The target was glutathione S-transferase from Sphingomonadales.

Target sequence: MTHHLKLFHAYTACTRVTLTALEHVGAVYDDELLDMARGEHRAPEFLAVNSQGKVPSLLVDGALLTENGAILRWLDSEYPKAGLFPRTVSDIEYARQTGDLFWLSSGWHPYARAVKVPSLWTTGDIAPVRERGTQLVTGVVRQLEQRLAGQDWWYGSDWSIIDTYLWWACVNAEIGGFDLSAFGGIADWRARNEAHPSLVRALAREQAALQRKRSEYA

Starting nanobody, numbered sequentially rather than by an antibody scheme: AVQLQASGGGFVQPGGSLRLSCAASGFTDNNYADNWFRQAPGKEREFVSEILLIGIFPYYADSVKGRFTISRDNSKNTVYLQMNSLRAEDTATYYCAKIRIFGESDGNAVYWGQGTQVTVSS

The two are predicted to dock like this:
């Protein structure tokens, strides 16, 4: 059964994870890149799609689905052979995988944001917010290093979309100035992510959309 | 006040090389992607290349892939565009720009440098 899919996304946003999942499962979809710096996410046209003005926003046959965790689980259920998540043998393992999705959205993402855009968290001095964000990101990247000791990917020997999400969170902090090179234990894993065919295609798709958008700036 | 100063243009024969520079001053945060655009006479301004301050994703227009390389010297706050194997169709005014990555700011979304002319002619 084939759905009509349309993804609203933004440059460098967590929608890189969403695009990677769509490419990985072989979905046919339309995409529209929003220029967040120019406020397109707050424009009436997009607020009619998603009143919260946030990406990712995935239209599934015209019905809105939001939050990466929900979208990724929905894609996994619709494309079970694609292997977005490892097959689980118990309800507890399934719950733990879901917990990792929540951890990415409630922990990793806000910590990286404190490094990248500390002004979202304070109307005062941004340096203390950036410093605290750096401490928090350091903590979770250390945990990632420990998890990767002796295995290639977060869940073991096989890639999953969780590796893309972790990768995005790390790079998002790096865009804000976080020094990932200090964490040698993630270097091979980072390189494996960046060579992964589904991520390569997702980034090419994002760049094409960005080029079309920016060619209109004259 | 923020400023972008592009330089390094000139005249070159087809197959030659040039290196453009864009020096930035006055910026207080890292939420910008560094860009090069170009505009030939009578044409729309077009994307050439982009690099993030600390990132793994230099991007290139298809027309320049393999010939142009964007880079950044963080200590000089300067972005470069190495242009090799130049062709007549690369003739244009080249502009550097900083484009805000995340837009929860009152500042401008885009800052442009003044152009520097590149002419590829035999």
């Amino acid at each position: 059964m084939t759905h009509h899919l349309k993804l609203f996304h933004a440059y460098t946003a967590c929608t890189r994870v969403t695009l990677t999942a769509l490419e990985h499962v072989g979905a046919v979809y339309d995409d529209e890149l929003l220029d967040m710096a120019r406020g397109e996410h707050r424009a009436p046209e997009f607020l009619a799609v998603n009143s919260q003005g946030k990406v990712p926003s995935l239209l599934v046959d015209g019905a809105l689905l939001t939050e990466n965790g929900a979208i990724l689980r929905w894609l996994d259920s619709e494309y079970p052979k694609a292997g977005l998540f490892p097959r689980t043998v118990s309800d507890i393992e399934y719950a733990r995988q879901t917990g990792d999705l929540f951890w990415l959205s409630s922990g990793w993402h806000p910590y990286a944001r404190a490094v990248k855009v500390p002004s979202l968290w304070t109307t005062g001095d941004i340096a203390p917010v950036r410093e605290r964000g750096t401490q928090l990101v350091t903590g979770v990247v250390r945990q990632l290093e420990q998890r990767l000791a002796g295995q290639d990917w977060w869940y073991g020997s096989d890639w999953s979309i969780i590796d893309t999400y972790l990768w995005w969170a790390c790079v998002n902090a790096e865009i804000g100035g976080f020094d990932l090179s200090a964490f040698g234990g993630i270097a091979d894993w980072r390189a494996r992510n960046e060579a992964h065919p589904s991520l390569v295609r997702a980034l090419a798709r994002e760049q094409a959309a960005l080029q079309r958008k920016r060619s209109e700036y004259a | 006040a923020v400023q972008l100063q592009a330089s390094g243009g000139g005249f070159v024969q087809p197959g030659g090389s040039l290196r453009l520079s864009c020096a930035a001053s006055g910026f207080t945060d890292n939420n910008y992607a560094d860009n090069w655009f170009r505009q030939a006479p009578g044409k729309e301004r077009e994307f050439v290349s982009e690099i993030l301050l600390i990132g793994i994703f230099p991007y290139y227009a298809d027309s320049v892939k393999g010939r142009f390389t964007i880079s950044r010297d963080n200590s000089k706050n300067t972005v470069y565009l190495q242009m090799n194997s130049l062709r007549a169709e690369d003739t244009a005014t080249y502009y550097c720009a900083k484009i805000r990555i995340f837009g929860e700011s009152d500042g401008n979304a885009v800052y442009w440098g003044q152009g520097t002319q590149v002419t590829v002619s035999s």

All structures and rankings here came from computation, and none was measured.

The first design, L52Y+F57E, ranked worse than the starting nanobody, which remained the baseline. In the binder's CDR2, L52 had rested against target I175, and F57 against target W167 and L203. The variant could not be placed reliably on the target. A bulkier residue at 52 or a charge facing hydrophobic side chains may have been responsible.

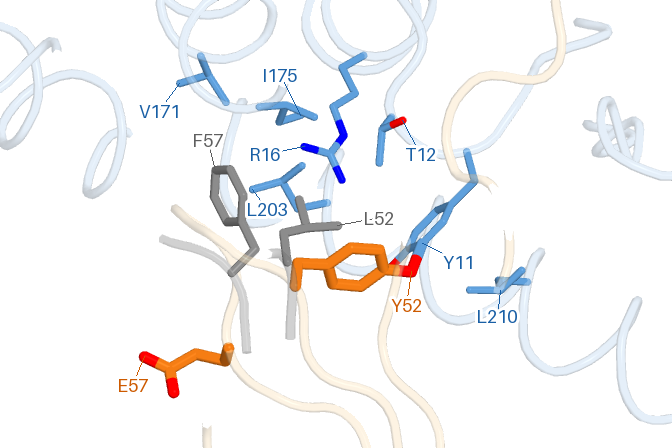
L52Y+F57E is shown near target Y11, I175 and L203, with old side chains gray, new ones orange and target residues blue. Only one of the repeated predictions is pictured each time, with dashes for its possible hydrogen bonds; the discussion ignores those that don't recur across predictions.

I99L, in CDR3, came out behind in the prediction. The isoleucine had packed against target R214, whereas the leucine variant had no dependable binding geometry. These side chains are alike in size and hydrophobicity, so the position of the branch probably mattered.

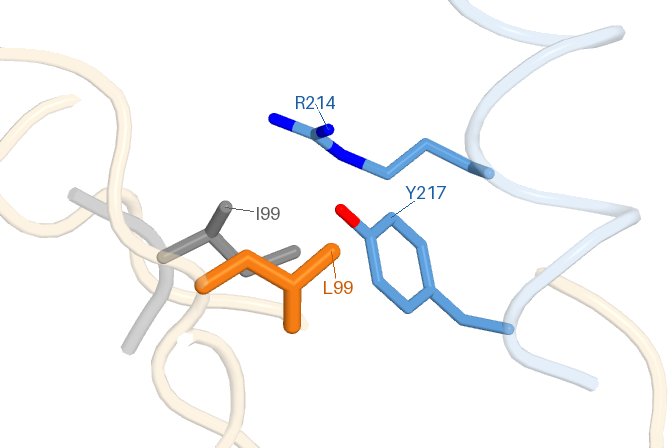
I99L is shown beside target R214 and Y217.

The CDR1 replacement N35Q was predicted to be damaging. Asparagine had only grazed target R214, and with glutamine the binder's placement became uncertain. Glutamine carries the same amide one carbon farther out, which may have been a poor fit here.

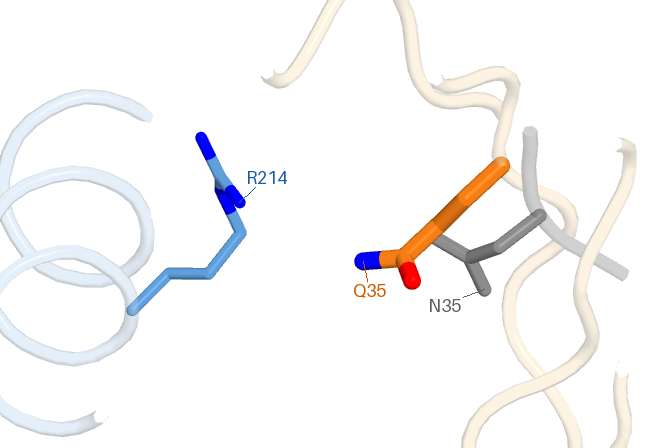
N35Q is shown with target R214.

E104D, in CDR3, ranked worse. The glutamate had formed a salt bridge with target R42, hydrogen-bonded to target H41 and lain against target L120. No trustworthy complex emerged for aspartate, which kept the charge but may have lacked the reach in this setting.

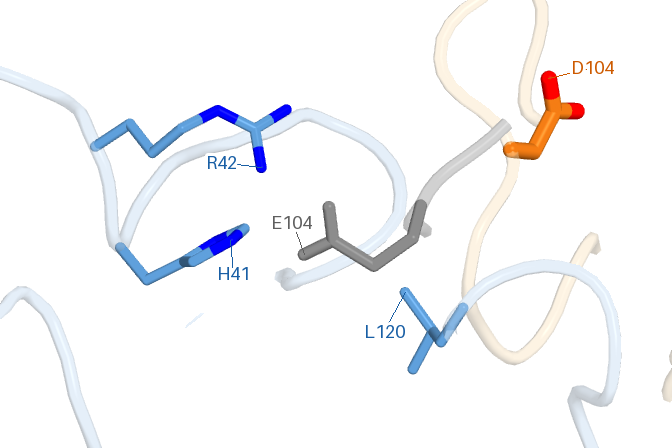
E104D is laid onto the earlier design's pose, beside target H41, R42 and L120.

A109H, in CDR3, came out ahead and became the baseline. Alanine had scarcely reached target A37 and R38. Histidine packed against target R38 and Y217 and hydrogen-bonded to the latter, while binder F102 gained contact with target I175. The polar ring apparently filled space that a methyl group had left unused.

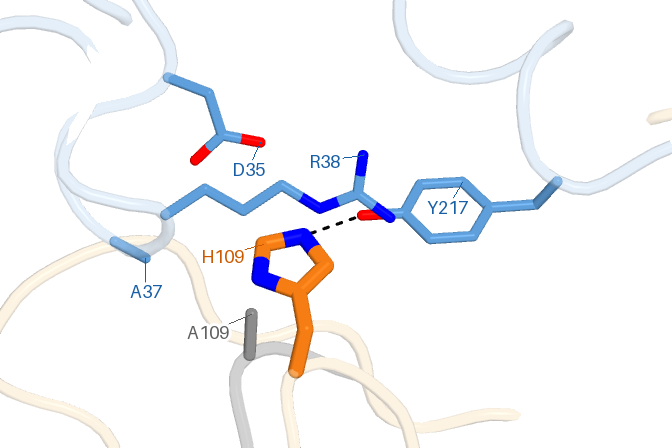
A109H is shown among target D35, A37, R38 and Y217.

N35E+L53Y ranked worse than this baseline. Binder E35 made a salt bridge with target R214, but in CDR2, Y53 found no stable partner where leucine had brushed target I175. Binder R45 also lost its packing against target A218, and binder Y59 against target Y11 and L210. A new charge pair was thus no guarantee of a better interface overall.

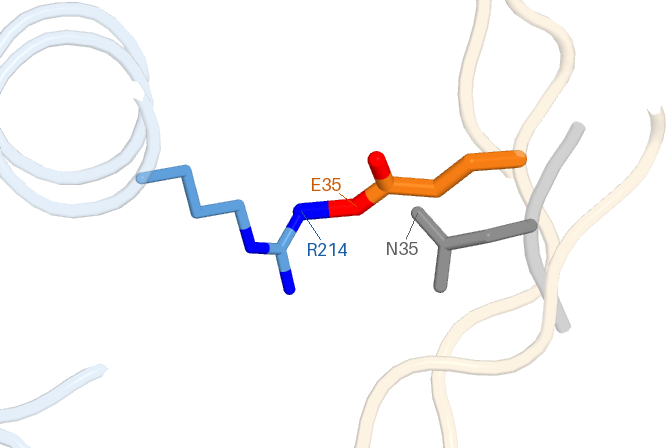
N35E is shown next to target R214.

L53P+F102N was predicted to be advantageous, and both replacements were carried forward. Proline settled against target I175, which leucine had only skimmed. In CDR3, asparagine gave up the phenylalanine's packing on target K116, V117 and I175, leaving only faint contacts. The binder shifted: its N31 hydrogen-bonded to the backbone of target K116, its F37 met target R214 and its L52 met target T12, although some packing on target Y11 and L203 disappeared. Proline restricts the backbone and may have favored this arrangement, but neither replacement was tested alone.

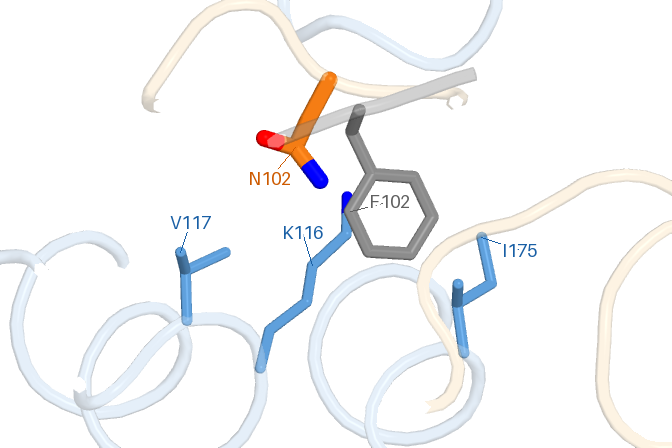
F102N is shown with target K116, V117 and I175.

I54V+N102Y ranked better and became the baseline in turn. In CDR2, the smaller valine exchanged packing on target E174 for glancing contacts in the same area. Tyrosine restored packing on target K116 and V117, plausibly because a ring can lie along their aliphatic portions. Binder E104 gained a salt bridge with target R42, while binder N31 lost its hydrogen bond. The two replacements' contributions could not be separated.

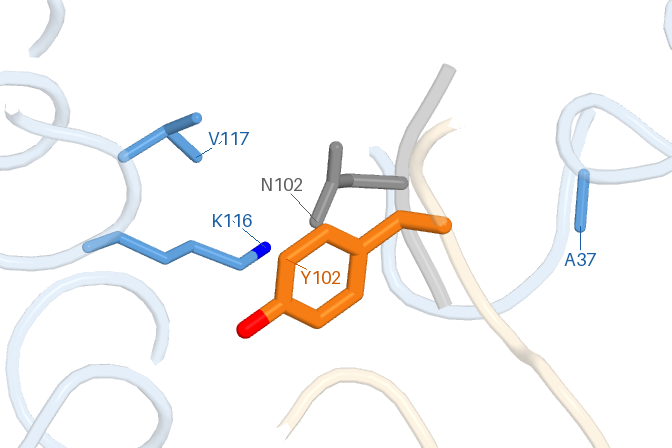
N102Y is shown beside target A37, K116 and V117.

With L52V+F57Y, the design came out far behind. Leucine had spanned target Y11, T12 and I175, of which valine kept only Y11. Tyrosine left the phenylalanine's partner, target V171, for target E194 and L203, and hydrogen-bonded to the E194 backbone. Binder I56 lost its contact with target E174. The new interactions, including some in the framework, seemingly could not offset looser CDR2 packing around target V171 to I175.

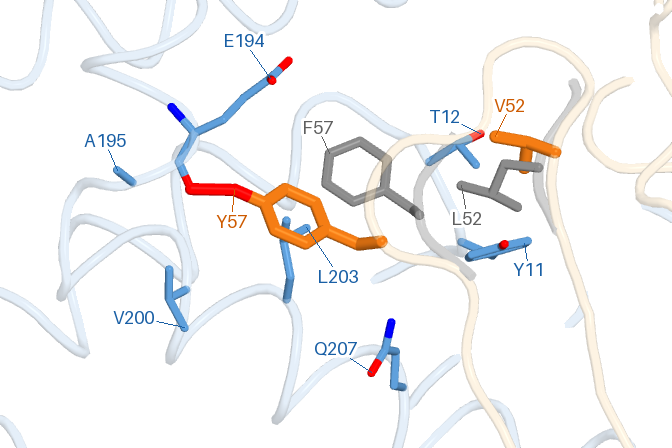
L52V+F57Y is shown near target Y11, T12, E194 and L203, with the old binder laid onto the new pose.

I56T+Y102I+E104D was predicted to be severely damaging. In CDR2, threonine lost the isoleucine's close fit against target E174 and I175. Binder I102 held on to target K116 but not V117. Aspartate lost both the salt bridge to target R42 and a hydrogen bond to the backbone of target G39, and binder R100 drew away from target A37. Contacts thinned in both loops, so no single replacement could be blamed.

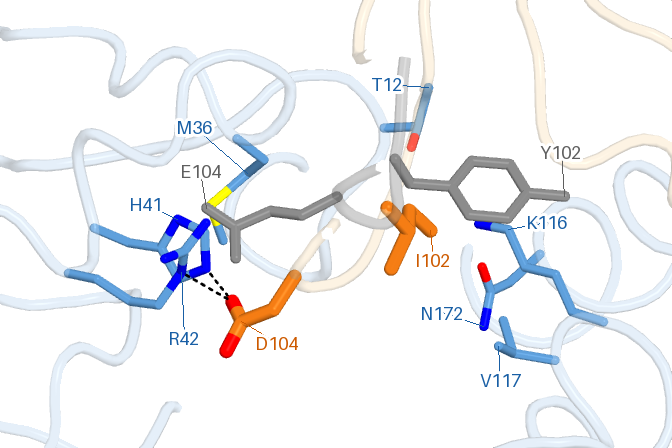
Y102I+E104D is shown with target H41, R42, K116 and V117.

P53L+F57W ranked worse. Leucine, like proline in this baseline, made only marginal contact with target I175. Tryptophan lay against target W167, E194 and L203 instead of V171, and binder I56 again parted from target E174. This resembled the design containing F57Y, hinting that larger rings at 57 displaced CDR2. Packing increased elsewhere, however, so the contacts did not fully explain the result.

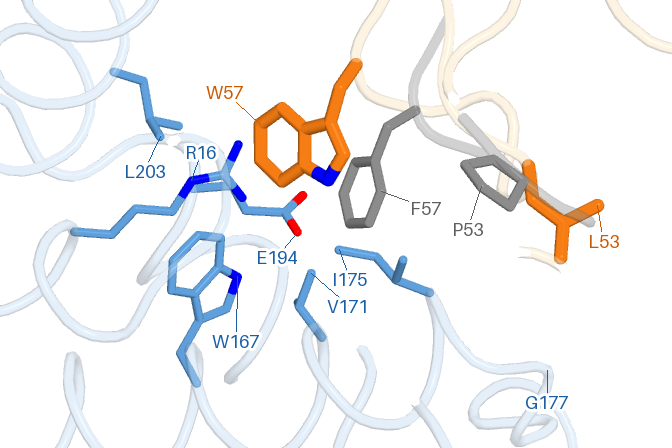
P53L+F57W is shown among target W167, V171, I175, E194 and L203.

V54F+I56V+Y102V came out ahead, and all three replacements entered the baseline. Where valine had hardly made contact, binder F54 covered target I175, G176 and G177. Glycines leave the backbone exposed, which can offer a flat seat for an aromatic ring. Binder V56 retained target E174 and binder V102 retained target K116, though each touched less than its predecessor. Binder S105 gained a backbone-to-backbone hydrogen bond with target A37, and binder H109 regained packing on target Y217. The ring was a plausible contributor, but its effect was not isolated.

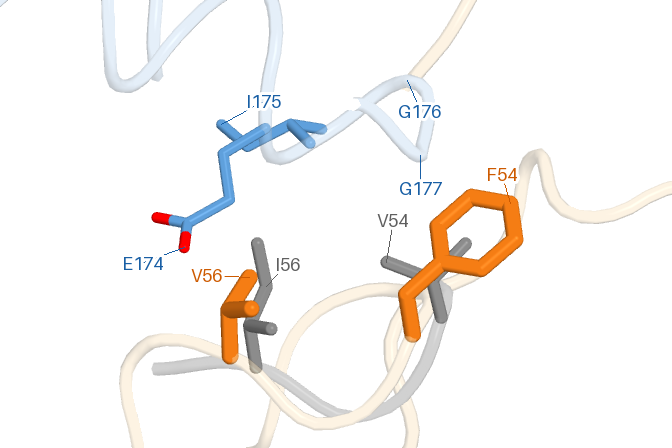
V54F+I56V is shown against target E174, I175, G176 and G177.

E50D+P53M ranked far worse. In CDR2, E50 had packed against and hydrogen-bonded to target Y11 while forming a salt bridge with target R214. Aspartate kept only the salt bridge, suggesting that glutamate's length was needed to serve both partners. Methionine added packing on target I175, but the binder's framework residues R45 and W112 lost their hydrogen bonds to the backbone of target Y217 and A218, respectively.

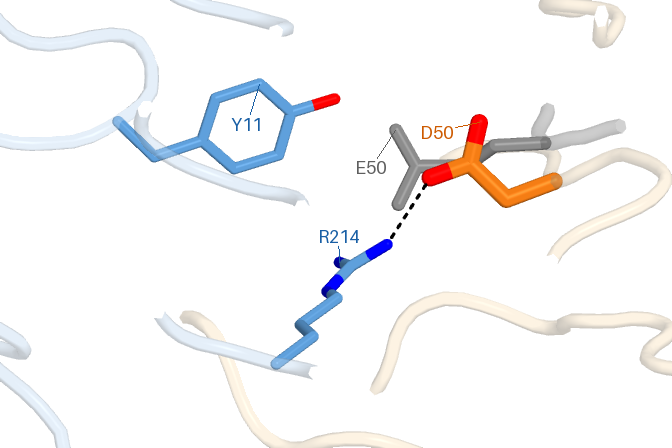
E50D is shown with target Y11 and R214.

The prediction put N35W+P53F far behind the baseline. Tryptophan replaced the asparagine's hydrogen bond to target R214 with packing on target L210 and R214, while F53 only brushed target E174 and I175. The binder moved and made new hydrogen bonds, but its R45 lost target Y217, its F54 lost target G176 and its V102 lost target K116. The added bulk may have pushed it out of a better fit.

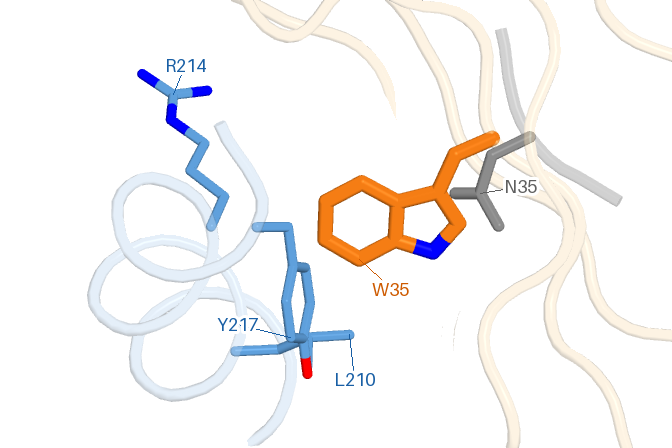
N35W is shown beside target L210, R214 and Y217.

L52Y+Y59E+I99E was predicted to be highly damaging. In the baseline, binder L52 had packed on target Y11 and I175, binder Y59 in CDR2 on target Q207, and binder I99 on target R214. The variant yielded no reliable arrangement. An acid near an arginine might look attractive, but arginine also offers a surface for nonpolar packing, which isoleucine may have used better. Either of the other replacements could also have caused the fall.

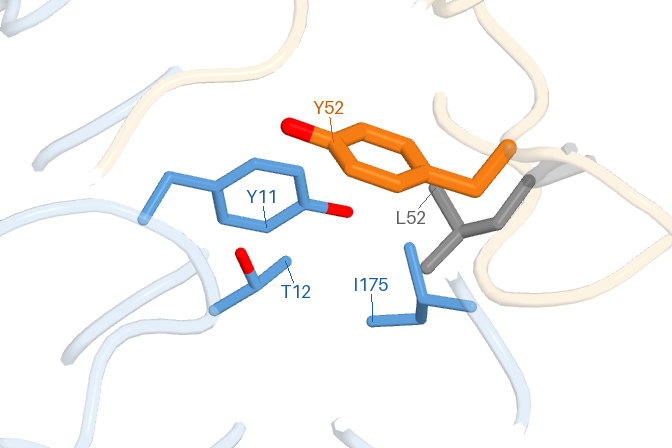
L52Y is shown near target Y11, T12 and I175.

V56T+E104D was predicted to be tolerated, ranking about level with the baseline, which stayed unchanged. Threonine, similar in shape to valine, kept the contact with target E174. Aspartate lost the salt bridge to target R42 but packed on target V117 and hydrogen-bonded to target S119. The backbone of binder G103 bonded to target R42 instead, although binder V102 and S105 lost contacts. This exchange of partners may explain why E104D was accommodated here, unlike in the earlier designs.

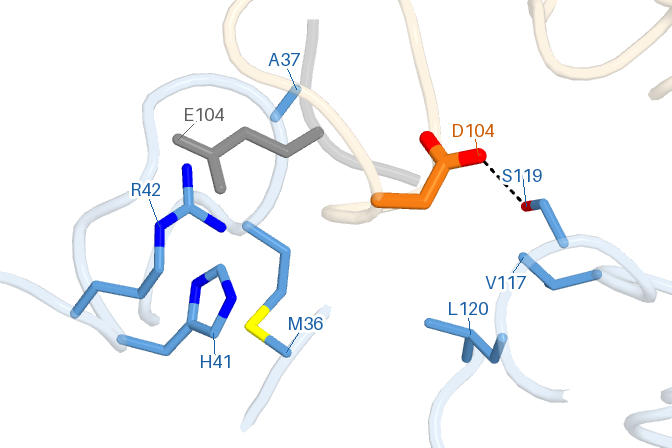
E104D is shown among target R42, V117, S119 and L120.

F54Q+I99A came out far behind. Glutamine kept target G177 but lost the ring's packing on target I175 and G176, and alanine scarcely reached target R214. The hydrogen bonds from binder R45 and W112 to the target's C-terminal backbone also vanished. Both replacements removed hydrophobic surface, a likely cause of the decline.

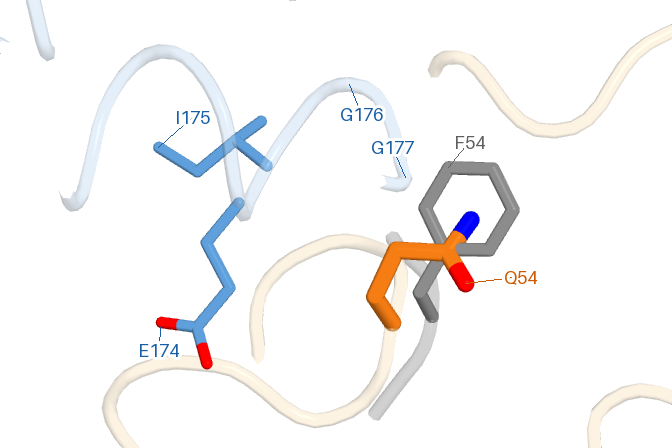
F54Q is shown beside target E174, I175, G176 and G177.

R100K+G103Y, both in CDR3, ranked worse. Lysine packed on target A37 as arginine had, and tyrosine lay against target M36 and H41 where glycine had made little contact. Binder E104 moved from target G39 toward target V117 and L120, while binder L52 lost target Y11 and binder R45 lost its bond to target Y217. Glycine's flexibility may have mattered to the loop, though the local contacts alone did not account for the outcome.

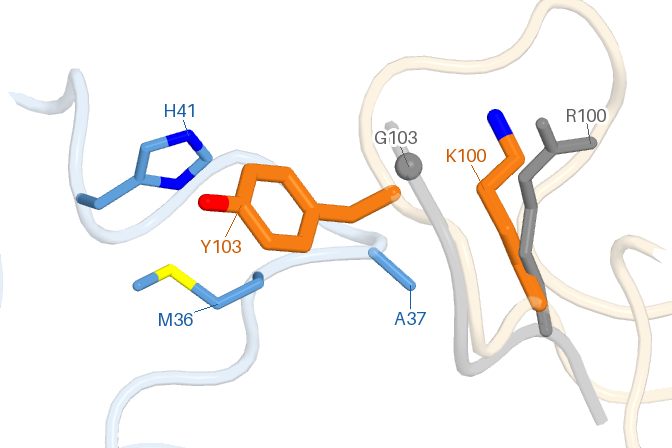
R100K+G103Y is shown with target M36, A37 and H41.

The best design overall was the baseline established by V54F+I56V+Y102V. It differed from the start by L53P+I54F+I56V+F102V+A109H, ranked far better and had a confidently predicted interface.

Its sequence: AVQLQASGGGFVQPGGSLRLSCAASGFTDNNYADNWFRQAPGKEREFVSEILPFGVFPYYADSVKGRFTISRDNSKNTVYLQMNSLRAEDTATYYCAKIRIVGESDGNHVYWGQGTQVTVSS

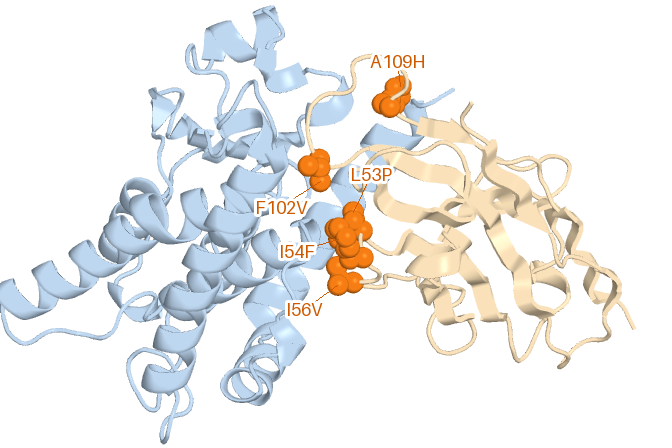
The whole final complex is shown with the target pale blue, the binder pale orange and the side chains that differ from the start as orange spheres.

Against this target, the predictions favored a binder fitted closely around target Y11 and R214. That meant a glutamate at binder position 50 long enough to reach both, a small amide at 35, leucine at 52 and isoleucine at 99, supported by binder I101. Along target V171 to G177, they favored proline at binder position 53, phenylalanines at 54 and 57, and a compact branched residue at 56, although this evidence came from combined replacements.

In CDR3, the clearest preference was histidine at 109, against target R38 and Y217. Glutamate at 104 was the safer partner for target R42, while position 102 accepted varied side chains near target K116. Binder F47 and Y59 packed on target Q211 and Q207, and binder R45 and W112 held the target's C-terminal backbone through hydrogen bonds that several poorer designs lost.

The predictions disfavored designs that shortened the side chains at binder positions 50, 52 or 99, enlarged those at 35, 52, 53, 57 or 103, or put acids in place of the packing residues at 57, 59 and 99. A new local contact often failed to pay off when these established interactions were disturbed.